Mutations in an antibody Fv against Bacillus subtilis MtrB

The target was the transcription attenuation protein MtrB from Bacillus subtilis: MNQKHSSDFVVIKAVEDGVNVIGLTRGTDTKFHHSEKLDKGEVIIAQFTEHTSAIKVRGEALIQTAYGEMKSEKK

The starting Fv, with each chain numbered sequentially, was: VH: EVQLVQSGAEVKKPGESLKISCKGSGYSFKSSYIAWVRQMPGKGLEWMGMITPKVGYARYSPSFQGQVTISADKSITTAYLQWSSLKASDTAMYYCARVPPDNGNILDYWGQGTLVTVSS VL: DIVMTQTPLSSPVTLGQPASISCRSSQSLLNELGDNLLSWLQQRPGQPPRLLIYKASNRFSGVPDRFSGSGAGTDFTLKISRVEAEDVGVYYCMQAAKVPRTFGGGTKVEIK

Predicted starting complex, target first:
């Protein structure tokens, strides 16, 4: 099996003001750990950990992953 | 037991470089962030920035961007705060604090502080 | 930056009497998860800060129940129901809704 994904993080750049980046654990019950608010042009590296298995982005942002760049939806 | 142990006090002259350390133990260092906080003599607290030790990415307060370097060495569970050229106005107490992995919006455990004195 | 305004600057209190500290933020600290991202810290003389209250009203581990936090949005209060000698120090609020995290100016609690 060809496995290219080795990244424990994503890079998120806000394209508009008020983008929210939320760290959470998926499981029996989704648990939300933290949030960050980004304004236009701000960048964060959001890391995956034993407690953060998923990253939710609300608002328009460019998201760089090991598999390429994607764009989240406008608020 | 979560502990953050900082390097000892420093007496320096303007223009000298300095790197102070914060060693974490009793928790998963890579899953946490470390923040640095300045307290000038007789003054309040100022958040300087924080680092994601797993990837080595630091995010700074605008007031400190370009003034200091925050780094980490996850193999020895240590975060650093570094100046390339100290100024007298850098005289302050410097604290490290943990941002826990299950609540990224708090500073739950604090180091004992490192006093930095910069004088001619 | 989110500006945090703390009052009073100094709160001299008789032992056993209550103290109340106010913190106001220039922006709402309520996130979309329903949490108010405000912490209260205590700094005793000569010591590092320690966490007392997080998410406006939750006591951190080991914090006595005489400490309580309340408020939402932009207005927050820390109360000490019965001040003890060990409660002398400076109290700070801190917002963590945005980077940079910012602190209030501090309130010195002292025994009169």
């Amino acid at each position: 099996m060809n496995q290219k994904h080795s990244s424990d993080f994503v890079v998120i750049k806000a394209v508009e003001d008020g983008v929210n980046v939320i760290g959470l654990t998926r499981g029996t019950d989704t648990k939300f750990h933290h949030s960050e608010k980004l304004d236009k042009g701000e960048v964060i590296i959001a890391q995956f950990t034993e407690h953060t298995s998923a990253i939710k982005v609300r608002g328009e942002a460019l998201i760089q992953t090991a598999y390429g760049e994607m764009k989240s939806e406008k608020k | 037991e979560v502990q953050l142990v900082q390097s000892g006090a420093e007496v320096k002259k303007p223009g000298e470089s300095l790197k102070i350390s914060c060693k974490g133990s009793g928790y998963s260092f890579k899953s946490s962030y470390i923040a640095w906080v300045r307290q000038m003599p007789g003054k309040g607290l100022e958040w300087m920035g924080m680092i994601t030790p797993k990837v080595g990415y630091a995010r700074y307060s605008p007031s400190f961007q370009g003034q200091v370097t925050i780094s980490a060495d996850k193999s020895i569970t240590t975060a650093y705060l570094q100046w390339s050229s100290l100024k007298a106005s850098d005289t302050a107490m410097y604290y490290c604090a943990r941002v826990p992995p299950d609540n990224g919006n708090i500073l739950d455990y604090w180091g004992q502080g490192t006093l930095v004195t910069v004088s001619s | 930056d989110i500006v945090m305004t703390q009052t009073p600057l100094s709160s001299p209190v008789t032992l056993g009497q209550p103290a109340s500290i106010s913190c106001r933020s220039s922006q709402s600290l309520l996130n979309e998860l329903g949490d108010n991202l405000l912490s209260w810290l205590q700094q005793r003389p000569g010591q590092p800060p320690r966490l007392l209250i997080y998410k406006a009203s939750n006591r951190f581990s080991g914090v006595p129940d005489r400490f309580s936090g309340s408020g939402a949005g932009t207005d927050f209060t820390l109360k000490i129901s019965r001040v003890e000698a060990e409660d002398v120090g400076v109290y700070y609020c801190m917002q963590a809704a945005k980077v940079p995290r910012t602190f209030g100016g501090g309130t010195k609690v002292e025994i009169k």

All the complexes were modeled, so structures and binding outcomes alike are predictions rather than measurements.

The first trial made heavy Tyr57Trp in CDR-H2, and with it present, the predicted hold on MtrB loosened greatly against the starting design, the initial reference. The tyrosine had rested against target Ile45. With tryptophan, the Fv could not be placed reliably, so there were no new contacts to trust. The larger indole may simply not have fitted against this strand.

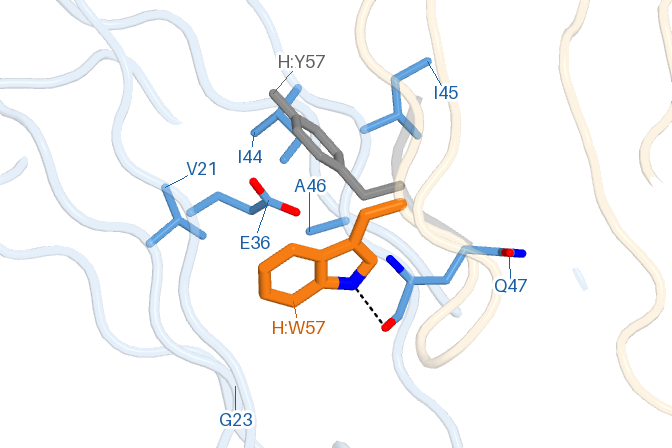
Heavy Tyr57Trp, with the old binder laid onto the new pose, the old side chain in gray, the new in orange, and target residues including Ile44, Ile45 and Gln47 in blue. Only one of the repeated predictions is pictured each time, with dashes for its possible hydrogen bonds; the description keeps to bonds found in a majority of the models.

In the light Glu32Asp variant, the modeled hold on the target was essentially unchanged, and the mutation was not kept. This CDR-L1 glutamate had lain against target Asn20, Ile22 and Arg58, forming a salt bridge with the arginine. The shorter aspartate no longer reached Ile22, but it kept the bridge and hydrogen bonded to Asn20. Charge seemed to matter more here than length.

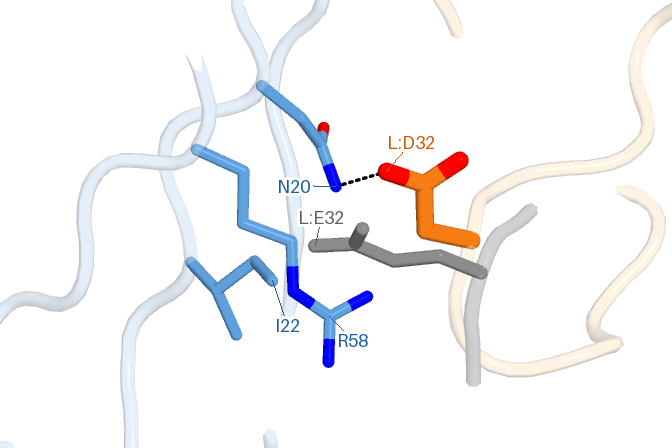
Light Glu32Asp beside target Asn20, Ile22 and Arg58.

The light Arg101Val variant was predicted to bind worse, so the reference stood. The arginine, in CDR-L3, had paired with target Glu36. Valine offers neither the charge nor the reach for that salt bridge, which was the likely cause, although the mutant complex was too uncertain to show it.

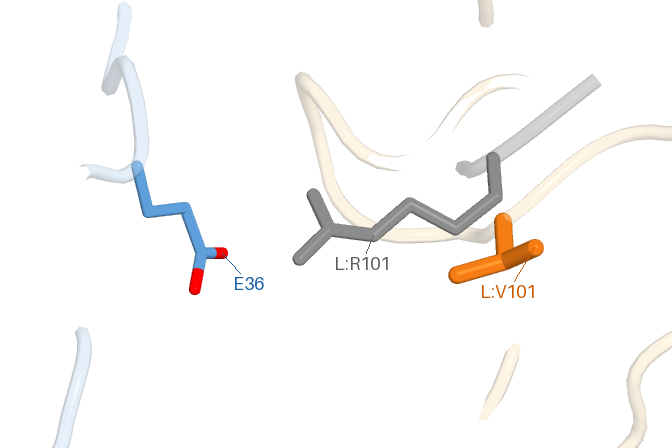
Light Arg101Val with target Glu36.

For heavy Met50Arg + Gly104Asn, computed binding was steady. Both original residues had only grazed the target. Now the arginine in CDR-H2 formed a salt bridge with target Glu36, and the asparagine in CDR-H3 settled against target His34. Contacts elsewhere came and went, the losses including the backbone hydrogen bond from heavy Lys30 to target Gln47. Since Glu36 already had a partner in light Arg101, another may have added little, but the two mutations were not tested separately. Neither was kept.

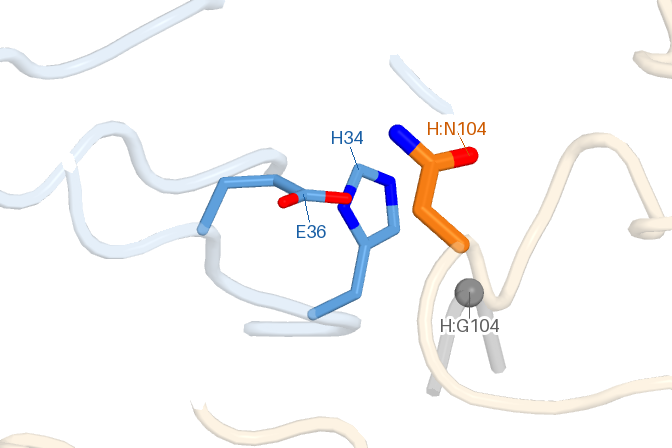
Heavy Gly104Asn near target His34 and Glu36.

Applied to the reference, heavy Asn103Asp was predicted to be neutral. This CDR-H3 residue stayed at the fringe, brushing target His33 before and both His33 and His34 after. Heavy Arg59 picked up a salt bridge to target Glu36, while the light chain gave up some contact. The new charge apparently found no close partner, and the asparagine stayed.

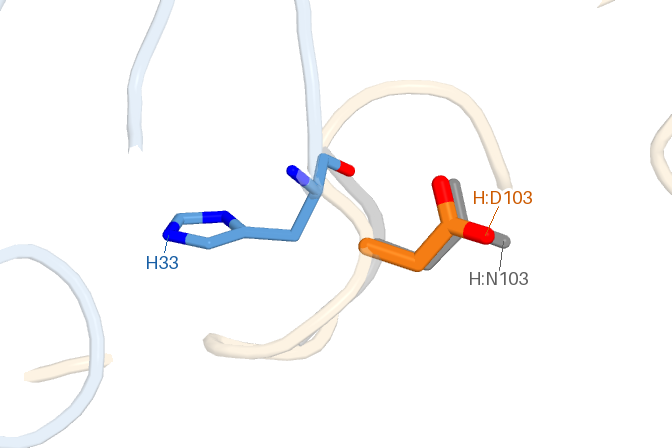
Heavy Asn103Asp next to target His33.

The next trial introduced light Lys98His, and the outcome was a steep decline in predicted binding. From CDR-L3, the lysine had bridged target Asp39 and Glu42 while lying along target Lys37 and hydrogen bonding to its backbone. The histidine variant gave no dependable binding geometry. A short, mostly uncharged ring was probably a poor substitute for a flexible cation at this acidic patch, and the lysine was retained.

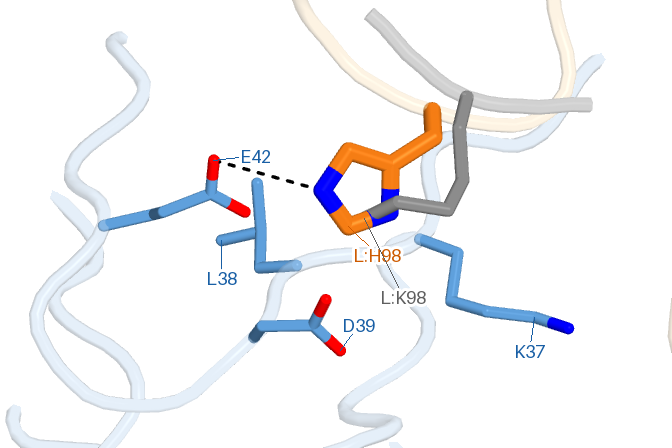
Light Lys98His with target Lys37, Leu38, Asp39 and Glu42.

With heavy Ser31Glu + Gly104Ile present, the predicted hold tightened, and this variant became the reference. In CDR-H1, the serine had touched target Thr49 and hydrogen bonded to Glu50; the glutamate kept the Thr49 contact and bonded instead to target Gln47 through its own backbone. In CDR-H3, isoleucine lay against target His34, which the glycine had scarcely reached and which heavy Asn105 now relinquished. Heavy Thr52 also gained contact with target Ile45, and heavy Lys54 with target Phe9 and Gln47. Covering the histidine ring with a nonpolar side chain plausibly helped, but neither mutation could be credited alone.

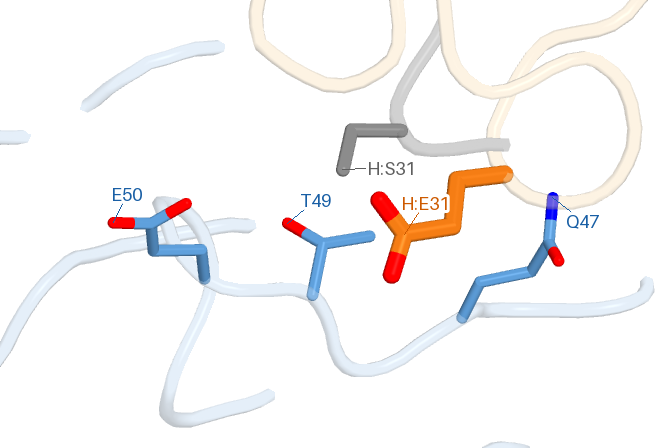
Heavy Ser31Glu beside target Gln47, Thr49 and Glu50.

In the heavy Lys30Ser + Asn105His variant, the computed hold was about that of the new reference. The CDR-H1 lysine had by now been hydrogen bonding to target Gln3, whereas serine merely skimmed Gln47. In CDR-H3, histidine preserved the asparagine's hydrogen bond to the backbone of target Ser35, suggesting that either polar side chain could serve. The pair was not carried forward.

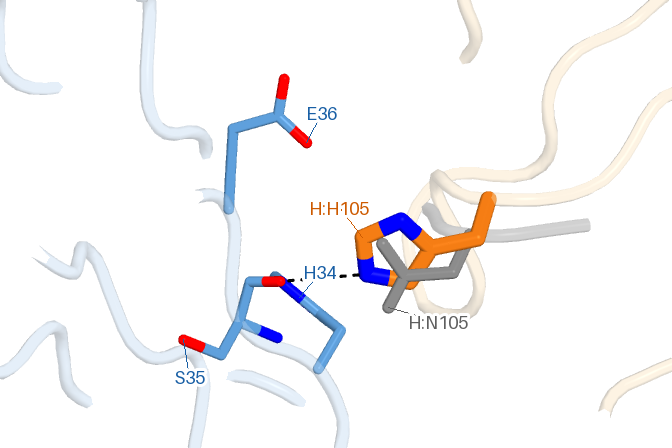
Heavy Asn105His along target His34, Ser35 and Glu36.

The heavy Asp102Glu variant probably bound worse in the prediction, and it was set aside. Both acids leaned on target His51 from CDR-H3. Elsewhere, heavy Lys54 lost its contact with target Phe9, while heavy Thr52 and Tyr57 gained others. These exchanges did not clearly explain the result.

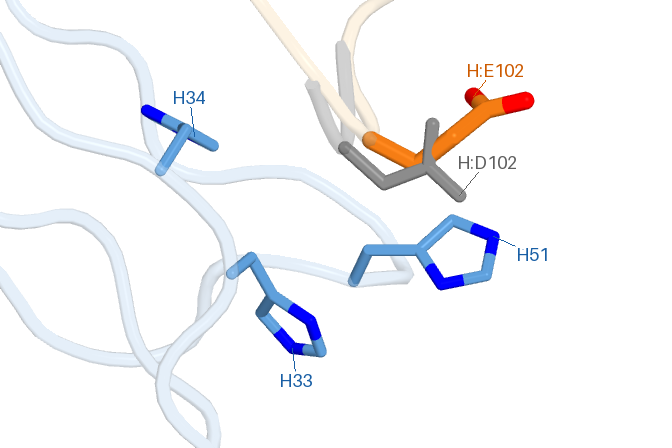
Heavy Asp102Glu with target His33, His34 and His51.

For heavy Lys54His, predicted binding stayed level, leaving the reference in place. The CDR-H2 lysine had contacted target Asp8 and Phe9, with a salt bridge to the former and a hydrogen bond to target Gln47. Histidine still met Asp8 and Phe9, but traded the bridge for a hydrogen bond and lost the link to Gln47. Heavy Lys30 took over the ion pair with Asp8, which may have cushioned the change.

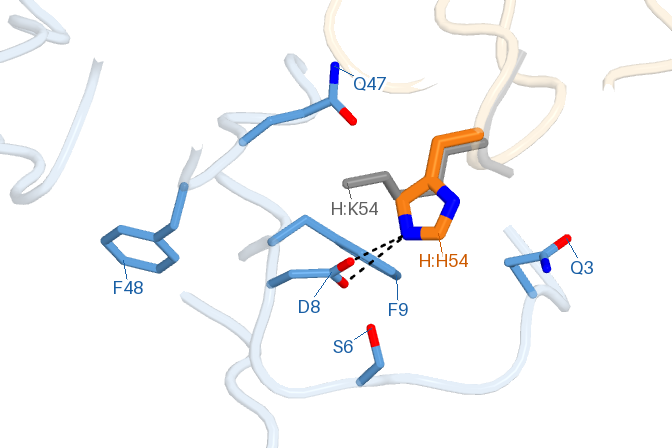
Heavy Lys54His among target residues including Asp8, Phe9 and Gln47.

Heavy Val55Tyr was predicted to be strongly detrimental and was dropped. The CDR-H2 valine had fitted against the hydrophobic pair of target Phe9 and Ile45. Tyrosine kept Phe9, reached Gln47 and hydrogen bonded to Asp8, but left Ile45. Meanwhile, heavy Tyr33 lost its hold on target Gln47 and the Ile45 backbone, and heavy Glu31 came close to the like charge of target Glu50. The bulky ring seemed to have shifted the neighboring loop, at a cost its new hydrogen bonds could not repay.

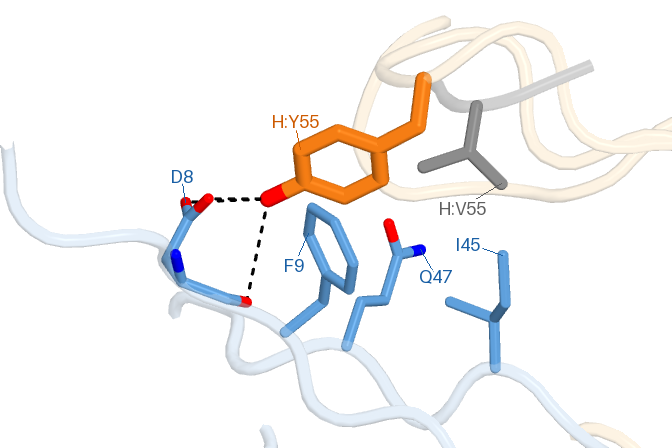
Heavy Val55Tyr with target Asp8, Phe9, Ile45 and Gln47.

Heavy Lys30Thr was made next, and the computed outcome was a slight improvement, enough to make it the reference. The lysine's hydrogen bond to target Gln3 gave way to one from the threonine backbone to target Gln47, while light Asn31 lost its bond to target Ser35. A beta-branched residue may have seated CDR-H1 a little better against the strand. That would fit serine's failure to make this bond, though serine had been tried only alongside another mutation.

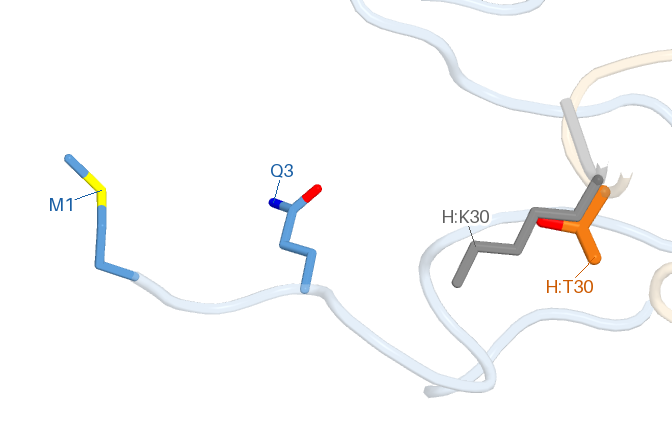
Heavy Lys30Thr with target Met1 and Gln3.

With light Leu33Ile in place, the modeled hold tightened, and the mutation joined the reference. In CDR-L1, leucine and isoleucine both nestled against target Ile22, Phe32, His34 and Ser35. Moving the branch point may have improved the fit to this partly hydrophobic surface, and heavy Arg59 gained a salt bridge to target Glu42 elsewhere. The unchanged local partners did not by themselves explain the gain.

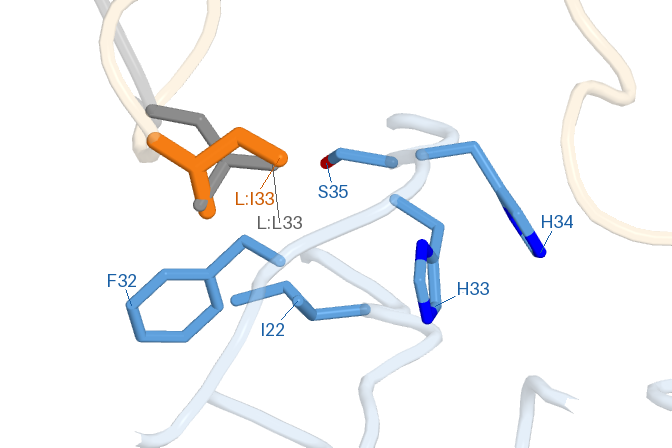
Light Leu33Ile against target Ile22, Phe32, His34 and Ser35.

In the heavy Tyr57Phe variant, the predicted hold was much the same, and tyrosine was retained. Either ring covered target Val43 and Ile45, and added CDR-H3 contacts with target Thr49 and His51 made no evident difference. The hydroxyl thus appeared dispensable. Taken with the tryptophan result, this suggested that ring size was what counted.

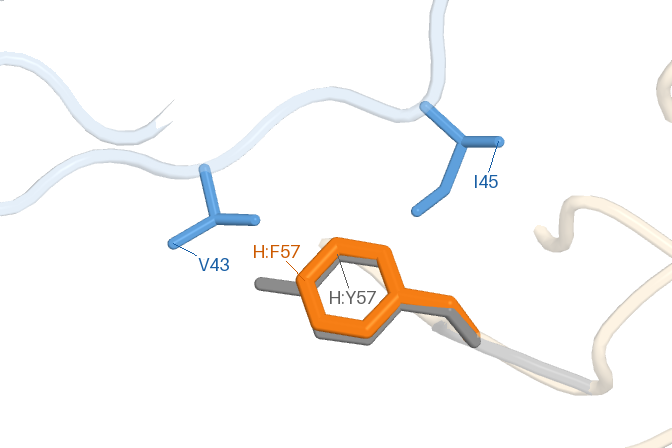
Heavy Tyr57Phe over target Val43 and Ile45.

The best design carried heavy Lys30Thr + Ser31Glu + Gly104Ile and light Leu33Ile. It was predicted to bind far better than the start, with moderate confidence in the modeled interface. Its sequence was: VH: EVQLVQSGAEVKKPGESLKISCKGSGYSFTESYIAWVRQMPGKGLEWMGMITPKVGYARYSPSFQGQVTISADKSITTAYLQWSSLKASDTAMYYCARVPPDNINILDYWGQGTLVTVSS VL: DIVMTQTPLSSPVTLGQPASISCRSSQSLLNEIGDNLLSWLQQRPGQPPRLLIYKASNRFSGVPDRFSGSGAGTDFTLKISRVEAEDVGVYYCMQAAKVPRTFGGGTKVEIK

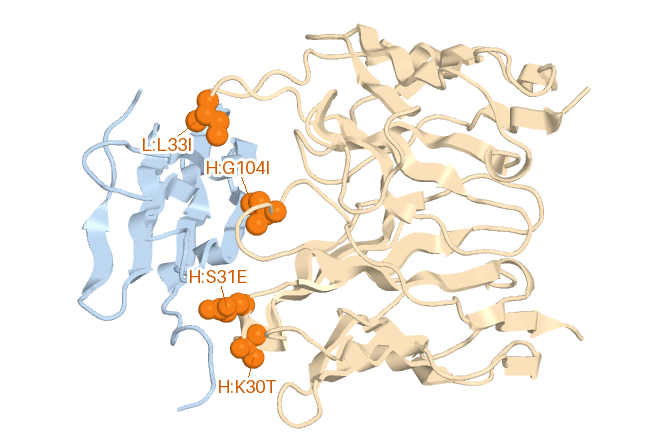
The whole final complex, with MtrB in pale blue, the Fv in pale orange and the side chains that differ from the start as orange spheres.

Overall, the predictions favored closely fitted side chains on the hydrophobic parts of MtrB's strands: a compact valine at heavy 55 against target Phe9 and Ile45, a single aromatic ring at heavy 57 over Val43 and Ile45, and isoleucine at light 33 against Ile22 and Phe32. They also favored heavy Glu31 and Ile104 as a pair, meeting target Thr49 and His34, and slightly preferred threonine at heavy 30, beside target Gln47.

Around these contacts, the predictions favored complementary charge: lysine at light 98 for target Asp39, arginine at light 101 for Glu36, and either acid at light 32 for Arg58. Heavy 105 seemed to accept either asparagine or histidine as a partner for the target Ser35 backbone, and heavy 102 probably preferred the shorter acid. Extra charge at heavy 50 or 103 brought no evident benefit. The changes to avoid, on these predictions, were larger aromatics at heavy 55 or 57 and loss of the long, positively charged side chains at light 98 and 101.